# Mutating a minibinder against a nuclear transport factor 2 family protein

Our target was a nuclear transport factor 2 family protein from Flavobacteriaceae.

Target sequence: MTKINIQADCNNAPKKEFLKDFNIAFASADTDFLLNHVDENIQWTIYGDKKIEGKKHFEKAILEMKNYVADEMNIFTIITHGVEAAVNGSMKIKDSIYNFCDIYQFKSLGVKPLQKCILMLSKKIRP

Starting binder sequence: SKELEAKLKKKVKEIMKRVGKNPELAEDAKRAEALVEELEKTKDPEEREILINEIGAILGAVMLEGGFSEKEVEEFFKLLVEILQSQ

Predicted starting complex, target first:
Amino acid sequence: MTKINIQADCNNAPKKEFLKDFNIAFASADTDFLLNHVDENIQWTIYGDKKIEGKKHFEKAILEMKNYVADEMNIFTIITHGVEAAVNGSMKIKDSIYNFCDIYQFKSLGVKPLQKCILMLSKKIRP
Amino acid sequence: SKELEAKLKKKVKEIMKRVGKNPELAEDAKRAEALVEELEKTKDPEEREILINEIGAILGAVMLEGGFSEKEVEEFFKLLVEILQSQ
Repeated sequence: MTKINIQADCNNAPKKEFLKDFNIAFASADTDFLLNHVDENIQWTIYGDKKIEGKKHFEKAILEMKNYVADEMNIFTIITHGVEAAVNGSMKIKDSIYNFCDIYQFKSLGVKPLQKCILMLSKKIRP
Repeated sequence: SKELEAKLKKKVKEIMKRVGKNPELAEDAKRAEALVEELEKTKDPEEREILINEIGAILGAVMLEGGFSEKEVEEFFKLLVEILQSQ
């Protein structure tokens, strides 16, 4: 079970609460949650790696995540501006620590679905 | 490297100038500028990595809401990755 530490203040903001839940689902490989909260035309850019377009390709990519359930996740900062948002934090997966910065775009001023996700700055921290 | 961190500092000032009319974005950009100053004083690689990730999150959101193109955001993140790799 993933240990969750939230330093970010969600301030009862629905978008911040959603992004918290989305990242927890990512860390725990809750693929049903992830799939139910992205747009049919979701674009997922993994900087320096690949671009994934469409919900079908998104689903294939996140199914691989079941091999990488995190032991621990920290969420440090959640920022929202209109339909744009960002989250940074860290995850411990097996013997590695990863720091991440994810940029999100919602389809509308509402909470969901996500239309874009840009994963940036994923680096393995040595012991 | 000192050259890469000087580029980062210059880029943050450019971002601040472009979003200066929006108080919330300007406030976040100023917070990121303070983190860049802290990064310059920090030697521990793990602490530096955490600072760089926080700078990226703040300014990534600021830039997209502030009307920067996705290409501009990607170029900024490339600079951050270069700083990480120079450690």

Every structure and binding effect here came from computation, and none was measured.

## N to H at position 53, A to L at position 61

In the starting binder, N53 rested against target N99, while A61 only grazed the stretch around target A85. Mutating both was predicted to boost binding, and we carried both forward.

H53 hydrogen-bonded to the target's S122 and N99 backbone and reached its F100, C101 and M120. L61 settled against target I79, H81 and E84 through A86. Either larger side chain may have helped by filling spare room.

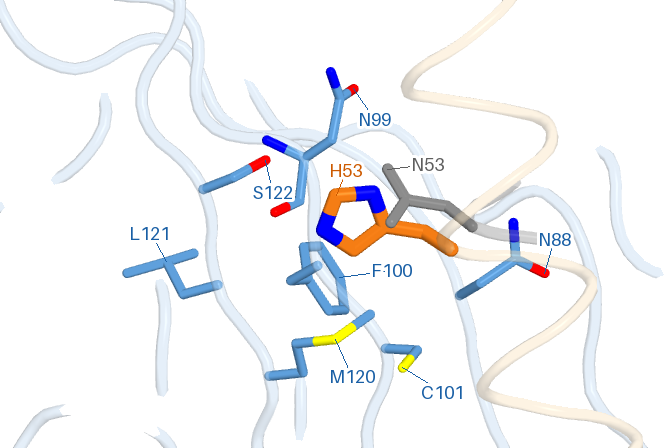
N (gray) to H (orange) at position 53, with target residues including N99, M120 and S122 in blue. In every panel, a dashed line is a polar contact in that particular model; the text follows the consensus of the predictions, so the two can differ.

## I to T at position 50

Binder I50 leaned on target F76. With threonine there, the variant scored below the best design so far, so isoleucine stayed. T50 still touched F76, but a smaller, more polar side chain probably made a poorer partner for that ring.

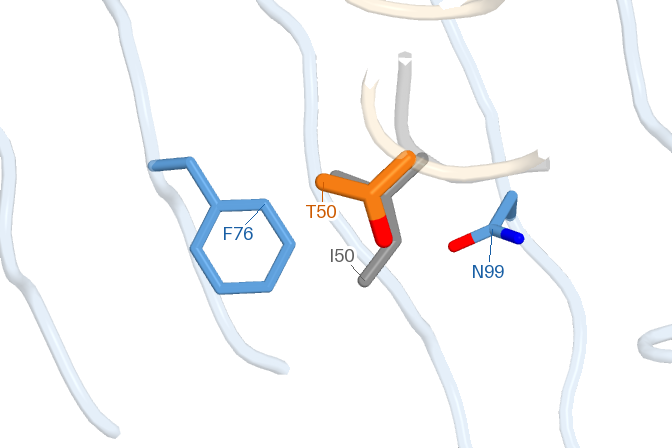
I to T at position 50, near target F76 and N99.

## D to Y at position 28

By now, binder D28 had no stable contact with the target. Tyrosine was strongly favored by the calculation, and we kept it.

Y28 lay against target I79 and hydrogen-bonded to the backbone of target T80. Its long ring presumably reached a hydrophobic surface that aspartate could not use, while still offering a polar tip.

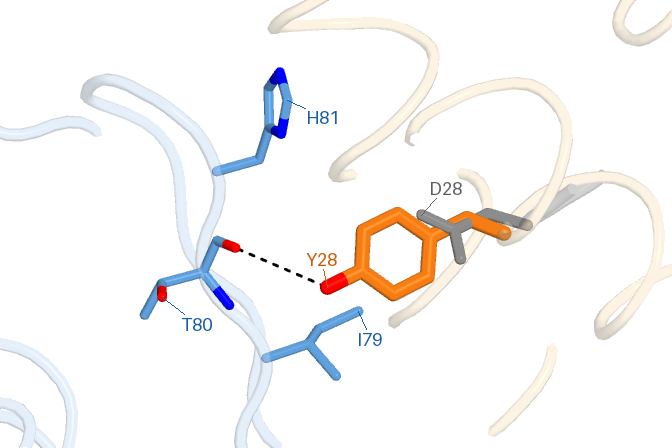
D to Y at position 28, beside target I79, T80 and H81.

## H to L at position 53

Recall that binder H53 both packed against the target and hydrogen-bonded to its N99 and S122. Leucine was predicted to diminish binding sharply, and we retained histidine.

L53 touched the same hydrophobic neighbors but made neither hydrogen bond. That suggested that filling this site was not enough without the polar contacts.

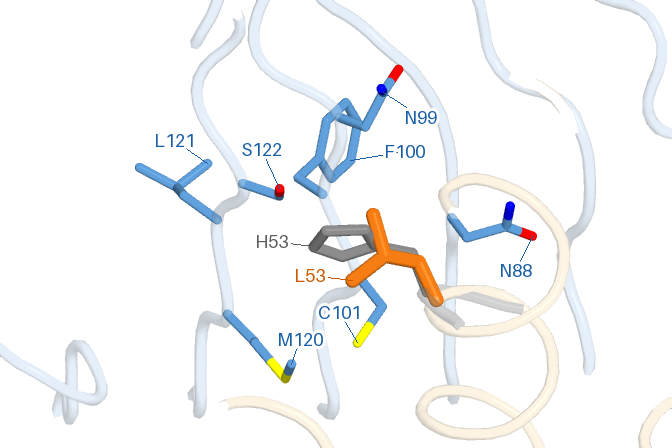
H to L at position 53, among target N99, F100, M120 and S122.

## N to I at position 22, H to R at 53, I to H at 58, L to F at 64

Besides H53, this variant changed binder N22, which brushed target H81; I58, which met target I79; and L64, which met target E84 and I103. It scored far below the best design so far and was dropped.

R53 shifted toward target F76 and N88, giving up S122, and binder Y28 lost its packing against target I79. Either loss could have mattered, but no single mutation could be blamed.

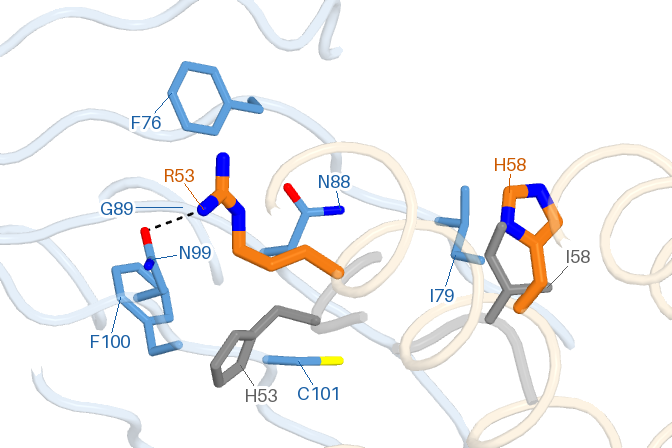
H to R at position 53 and I to H at position 58, near target F76, I79, N88 and N99.

## E to Q at position 65, F to V at position 77

Binder E65 sat against target H81 and the like-charged E84, while F77 covered target Y47, I103 and M120. By the model, the variant was much less likely to bind, and we set it aside.

Q65 removed the like-charge pairing and added hydrogen bonds, but V77 no longer reached target I103. Losing the large ring may have outweighed any gain from glutamine.

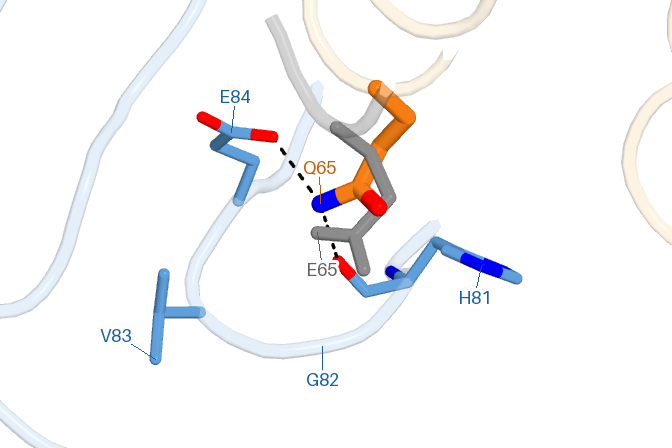
E to Q at position 65, beside target H81 and E84.

## L to I at position 25, Y to F at 28, H to L at 53, E to K at 74

Binder L25 touched target H81 and E74 touched target Y47, while Y28 and H53 held the hydrogen bonds we met earlier. The predicted effect was strongly negative, so nothing was kept.

F28 lacked the hydroxyl to bond to target T80, and L53 again lost histidine's bonds. Leucine had already been costly alone, so it may have accounted for much of this result.

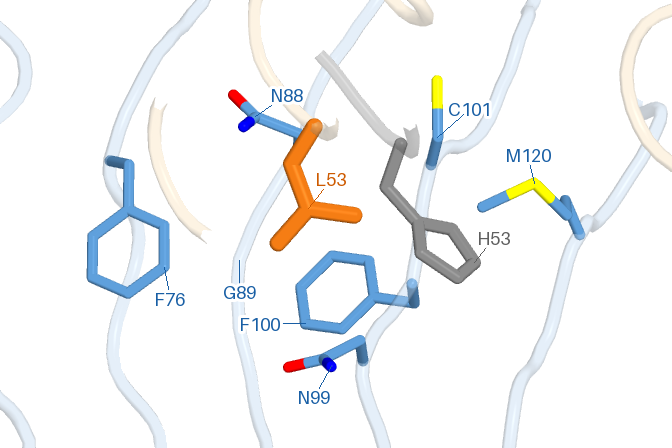
H to L at position 53, near target F76, N88 and N99.

## R to E at position 31, L to A at position 64

Binder R31 only skimmed target I79, whereas L64 lay against target E84 and I103. The calculation heavily disfavored this pair, and we discarded it.

E31 made no lasting contact, and A64 fell short of target I103. Lost hydrophobic packing was a plausible cause, though the charge reversal could also have contributed.

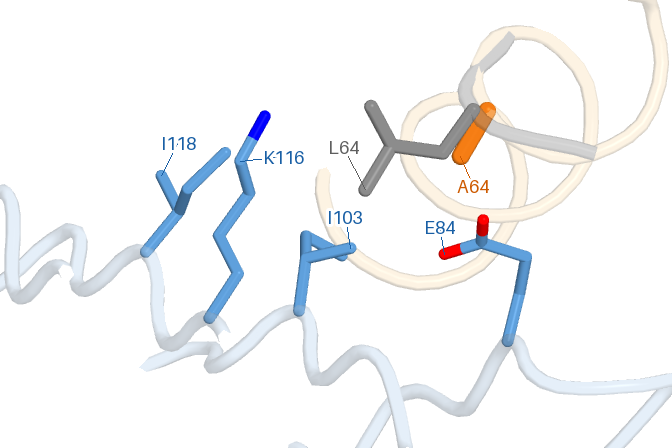
L to A at position 64, beside target E84 and I103.

## A to I at position 57

Binder A57 made only glancing contact with a cluster including target A86, N88 and C101. Isoleucine scored far below the best design so far, and alanine remained.

The complex could not be modelled with confidence, so we had no new contacts to interpret. Perhaps the branched side chain was too bulky for the gap between helix and strands.

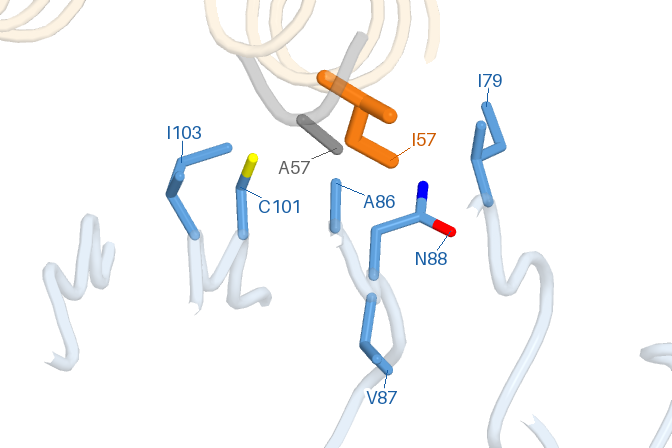
A to I at position 57, with target A86, N88 and C101.

## E to Q at position 49, E to K at 54, A to V at 57

Along with A57, this variant changed binder E49, which hydrogen-bonded to target N99 and S122, and E54, which rested on target N88. It was predicted to diminish binding greatly and was not kept.

V57 did press against target A86, N88 and C101, but Q49 lost glutamate's hydrogen bonds and K54 hardly reached the target. Valine may have displaced the helix, although the charge changes clouded that reading.

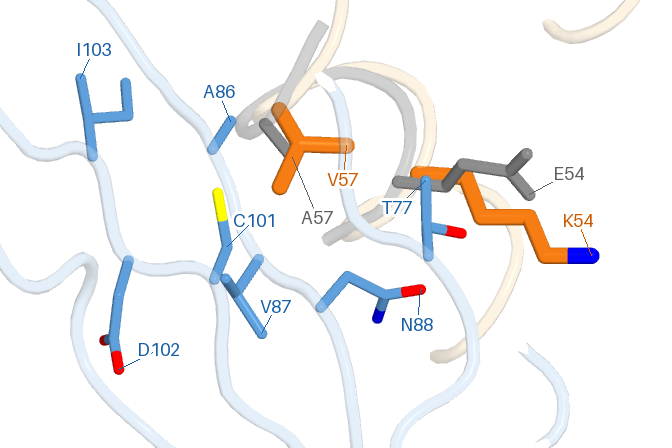
A to V at position 57 and E to K at position 54, near target T77, A86, N88 and C101.

## N to D at position 22, E to R at 65, V to M at 81, L to I at 84

Binder N22 grazed target H81, and E65 still faced the negative target E84. Binder V81 and L84 touched target M120, with L84 also meeting S122. The predicted effect was positive, and all four mutations went forward.

R65 formed a salt bridge with target E84, and M81 spread across target Y47, M120 and S122. D22 had no stable partner, and I84 kept only S122. Charge pairing and broader packing were both plausible contributors.

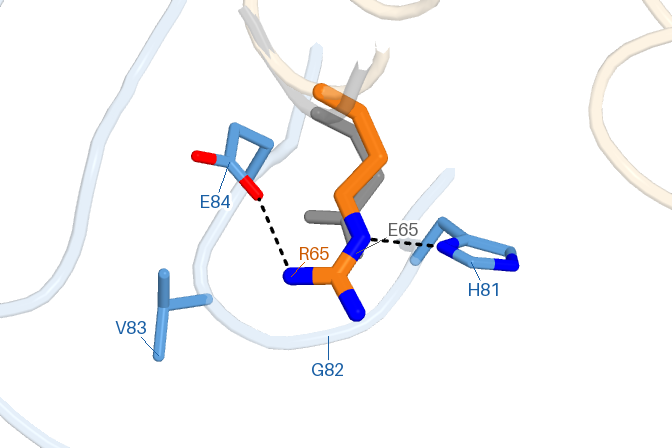
E to R at position 65, beside target H81 and E84.

## P to E at position 45, L to M at 59, F to Y at 68

Binder P45 just brushed target K124, and neither L59 nor F68 had a steady target partner. This variant scored above the best design so far and replaced it.

E45 formed a salt bridge with target K124, as did binder E49, while M59 and Y68 stayed off the interface. The new charge pairs offered the simplest explanation, though effects within the binder remained possible.

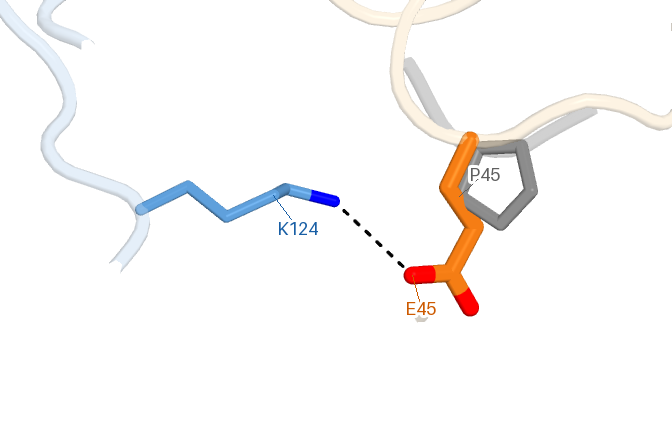
P to E at position 45, beside target K124.

## E to D at position 46, A to M at 57, R to K at 65, F to Q at 77

Binder E46 hydrogen-bonded to target N99, A57 sat lightly near target A86, and R65 paired with target E84. F77 covered the hydrophobic patch around target I103. The variant was strongly disfavored by the calculation, and we left it behind.

K65 kept the salt bridge and M57 made new contacts, but D46 lost its bond and Q77 lost target C101, I103 and I118. Crowding at 57 and the missing ring at 77 were again likely suspects.

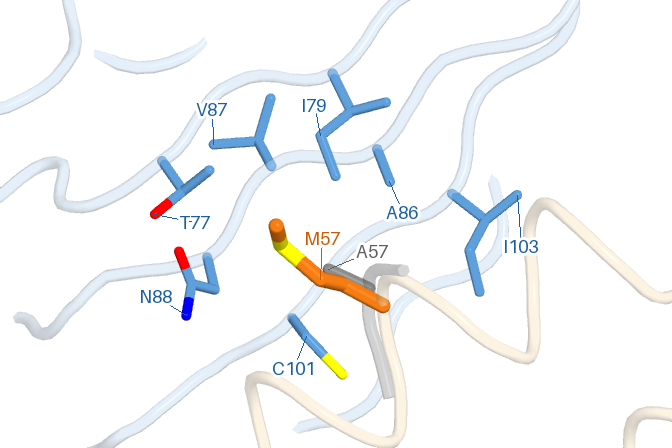
A to M at position 57, among target T77, I79, A86 and N88.

## D to N at position 22, R to K at 31, L to F at 61, E to Q at 74

Binder D22 and R31 scarcely met the target, L61 nestled around target I79 and A85, and E74 touched target Y47. The variant scored about level with the best design so far, which stayed in place.

F61 covered much the same patch, Q74 still met Y47, and N22 and K31 had no firm contacts. Position 61 apparently tolerated a ring, at least in this combination.

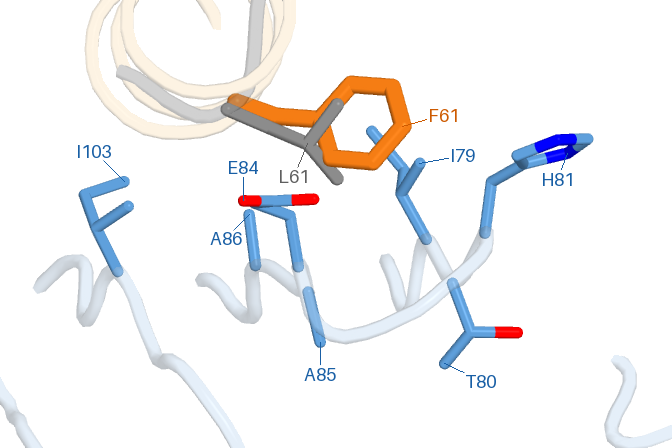
L to F at position 61, near target I79, H81, E84 and A85.

## L to F at position 25

Binder L25 now made only faint contact with target H81. The predicted effect of phenylalanine was roughly neutral, and we kept leucine. F25 found no steady partner, while binder Y28 traded target I79 and T80 for H81, perhaps an even exchange.

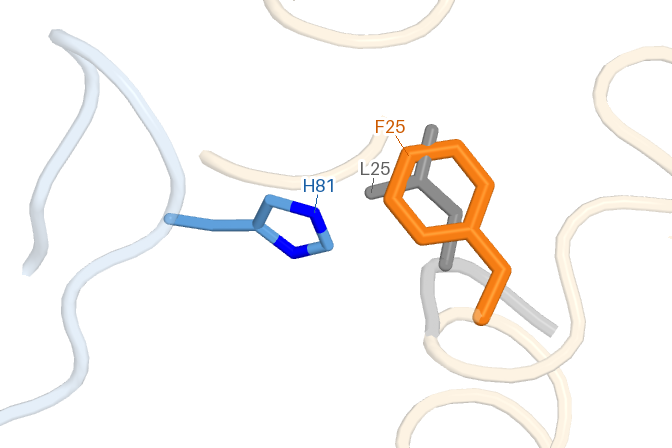
L to F at position 25, near target H81.

## E to L at position 24, E to T at 46, L to I at 61, E to A at 70

Binder E24 and E46 hydrogen-bonded to target H81 and N99, respectively, and L61 occupied its usual patch. E70 bonded to target T45 and formed salt bridges with target K51 and K116. By the model, this variant was far less likely to bind, and we dropped it.

I61 preserved the packing, but L24, T46 and A70 lost those polar links, which probably explained much of the decline.

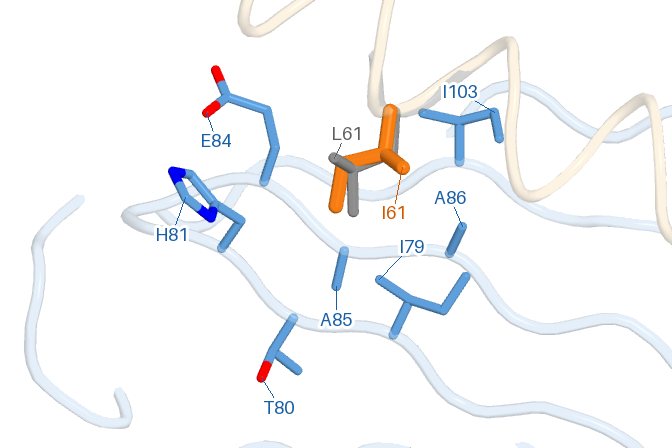
L to I at position 61, among target I79, E84, A85 and A86.

## What the predictions favored

The best design overall was the variant that introduced E45, M59 and Y68. It scored far above the start, and its interface was predicted with confidence.

Final binder sequence: SKELEAKLKKKVKEIMKRVGKDPELAEYAKRAEALVEELEKTKDEEEREILIHEIGAIMGLVMLRGGYSEKEVEEFFKLLMEIIQSQ

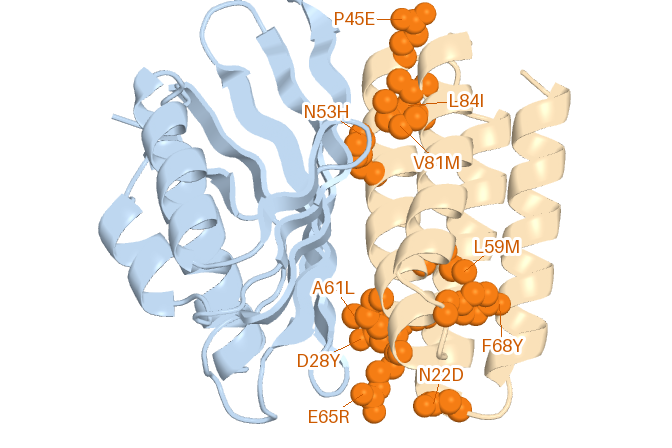
The final complex, with the target pale blue, the binder pale orange and side chains that differ from the start as orange spheres.

So what did this target want? The predictions favored helices laying hydrophobic side chains across its strands: binder I50 on target F76, a large residue at 61 near target I79, and L64, F77 and M81 over the surface spanning target I103, M120 and Y47. Single mutations gave the clearest support to binder Y28 and H53, whose rings combined packing with hydrogen bonds to the target's backbone.

Around that core, the favored designs matched charges, with binder R65 facing target E84, E45 and E49 facing target K124, and E70 facing target K51 and K116. The evidence for these pairs came only from combined mutations.

The calculations argued against enlarging binder A57, giving up histidine's hydrogen bonds at 53, or putting threonine at 50. Less directly, they also argued against shrinking L64 or F77 and against removing the glutamates that held polar contacts.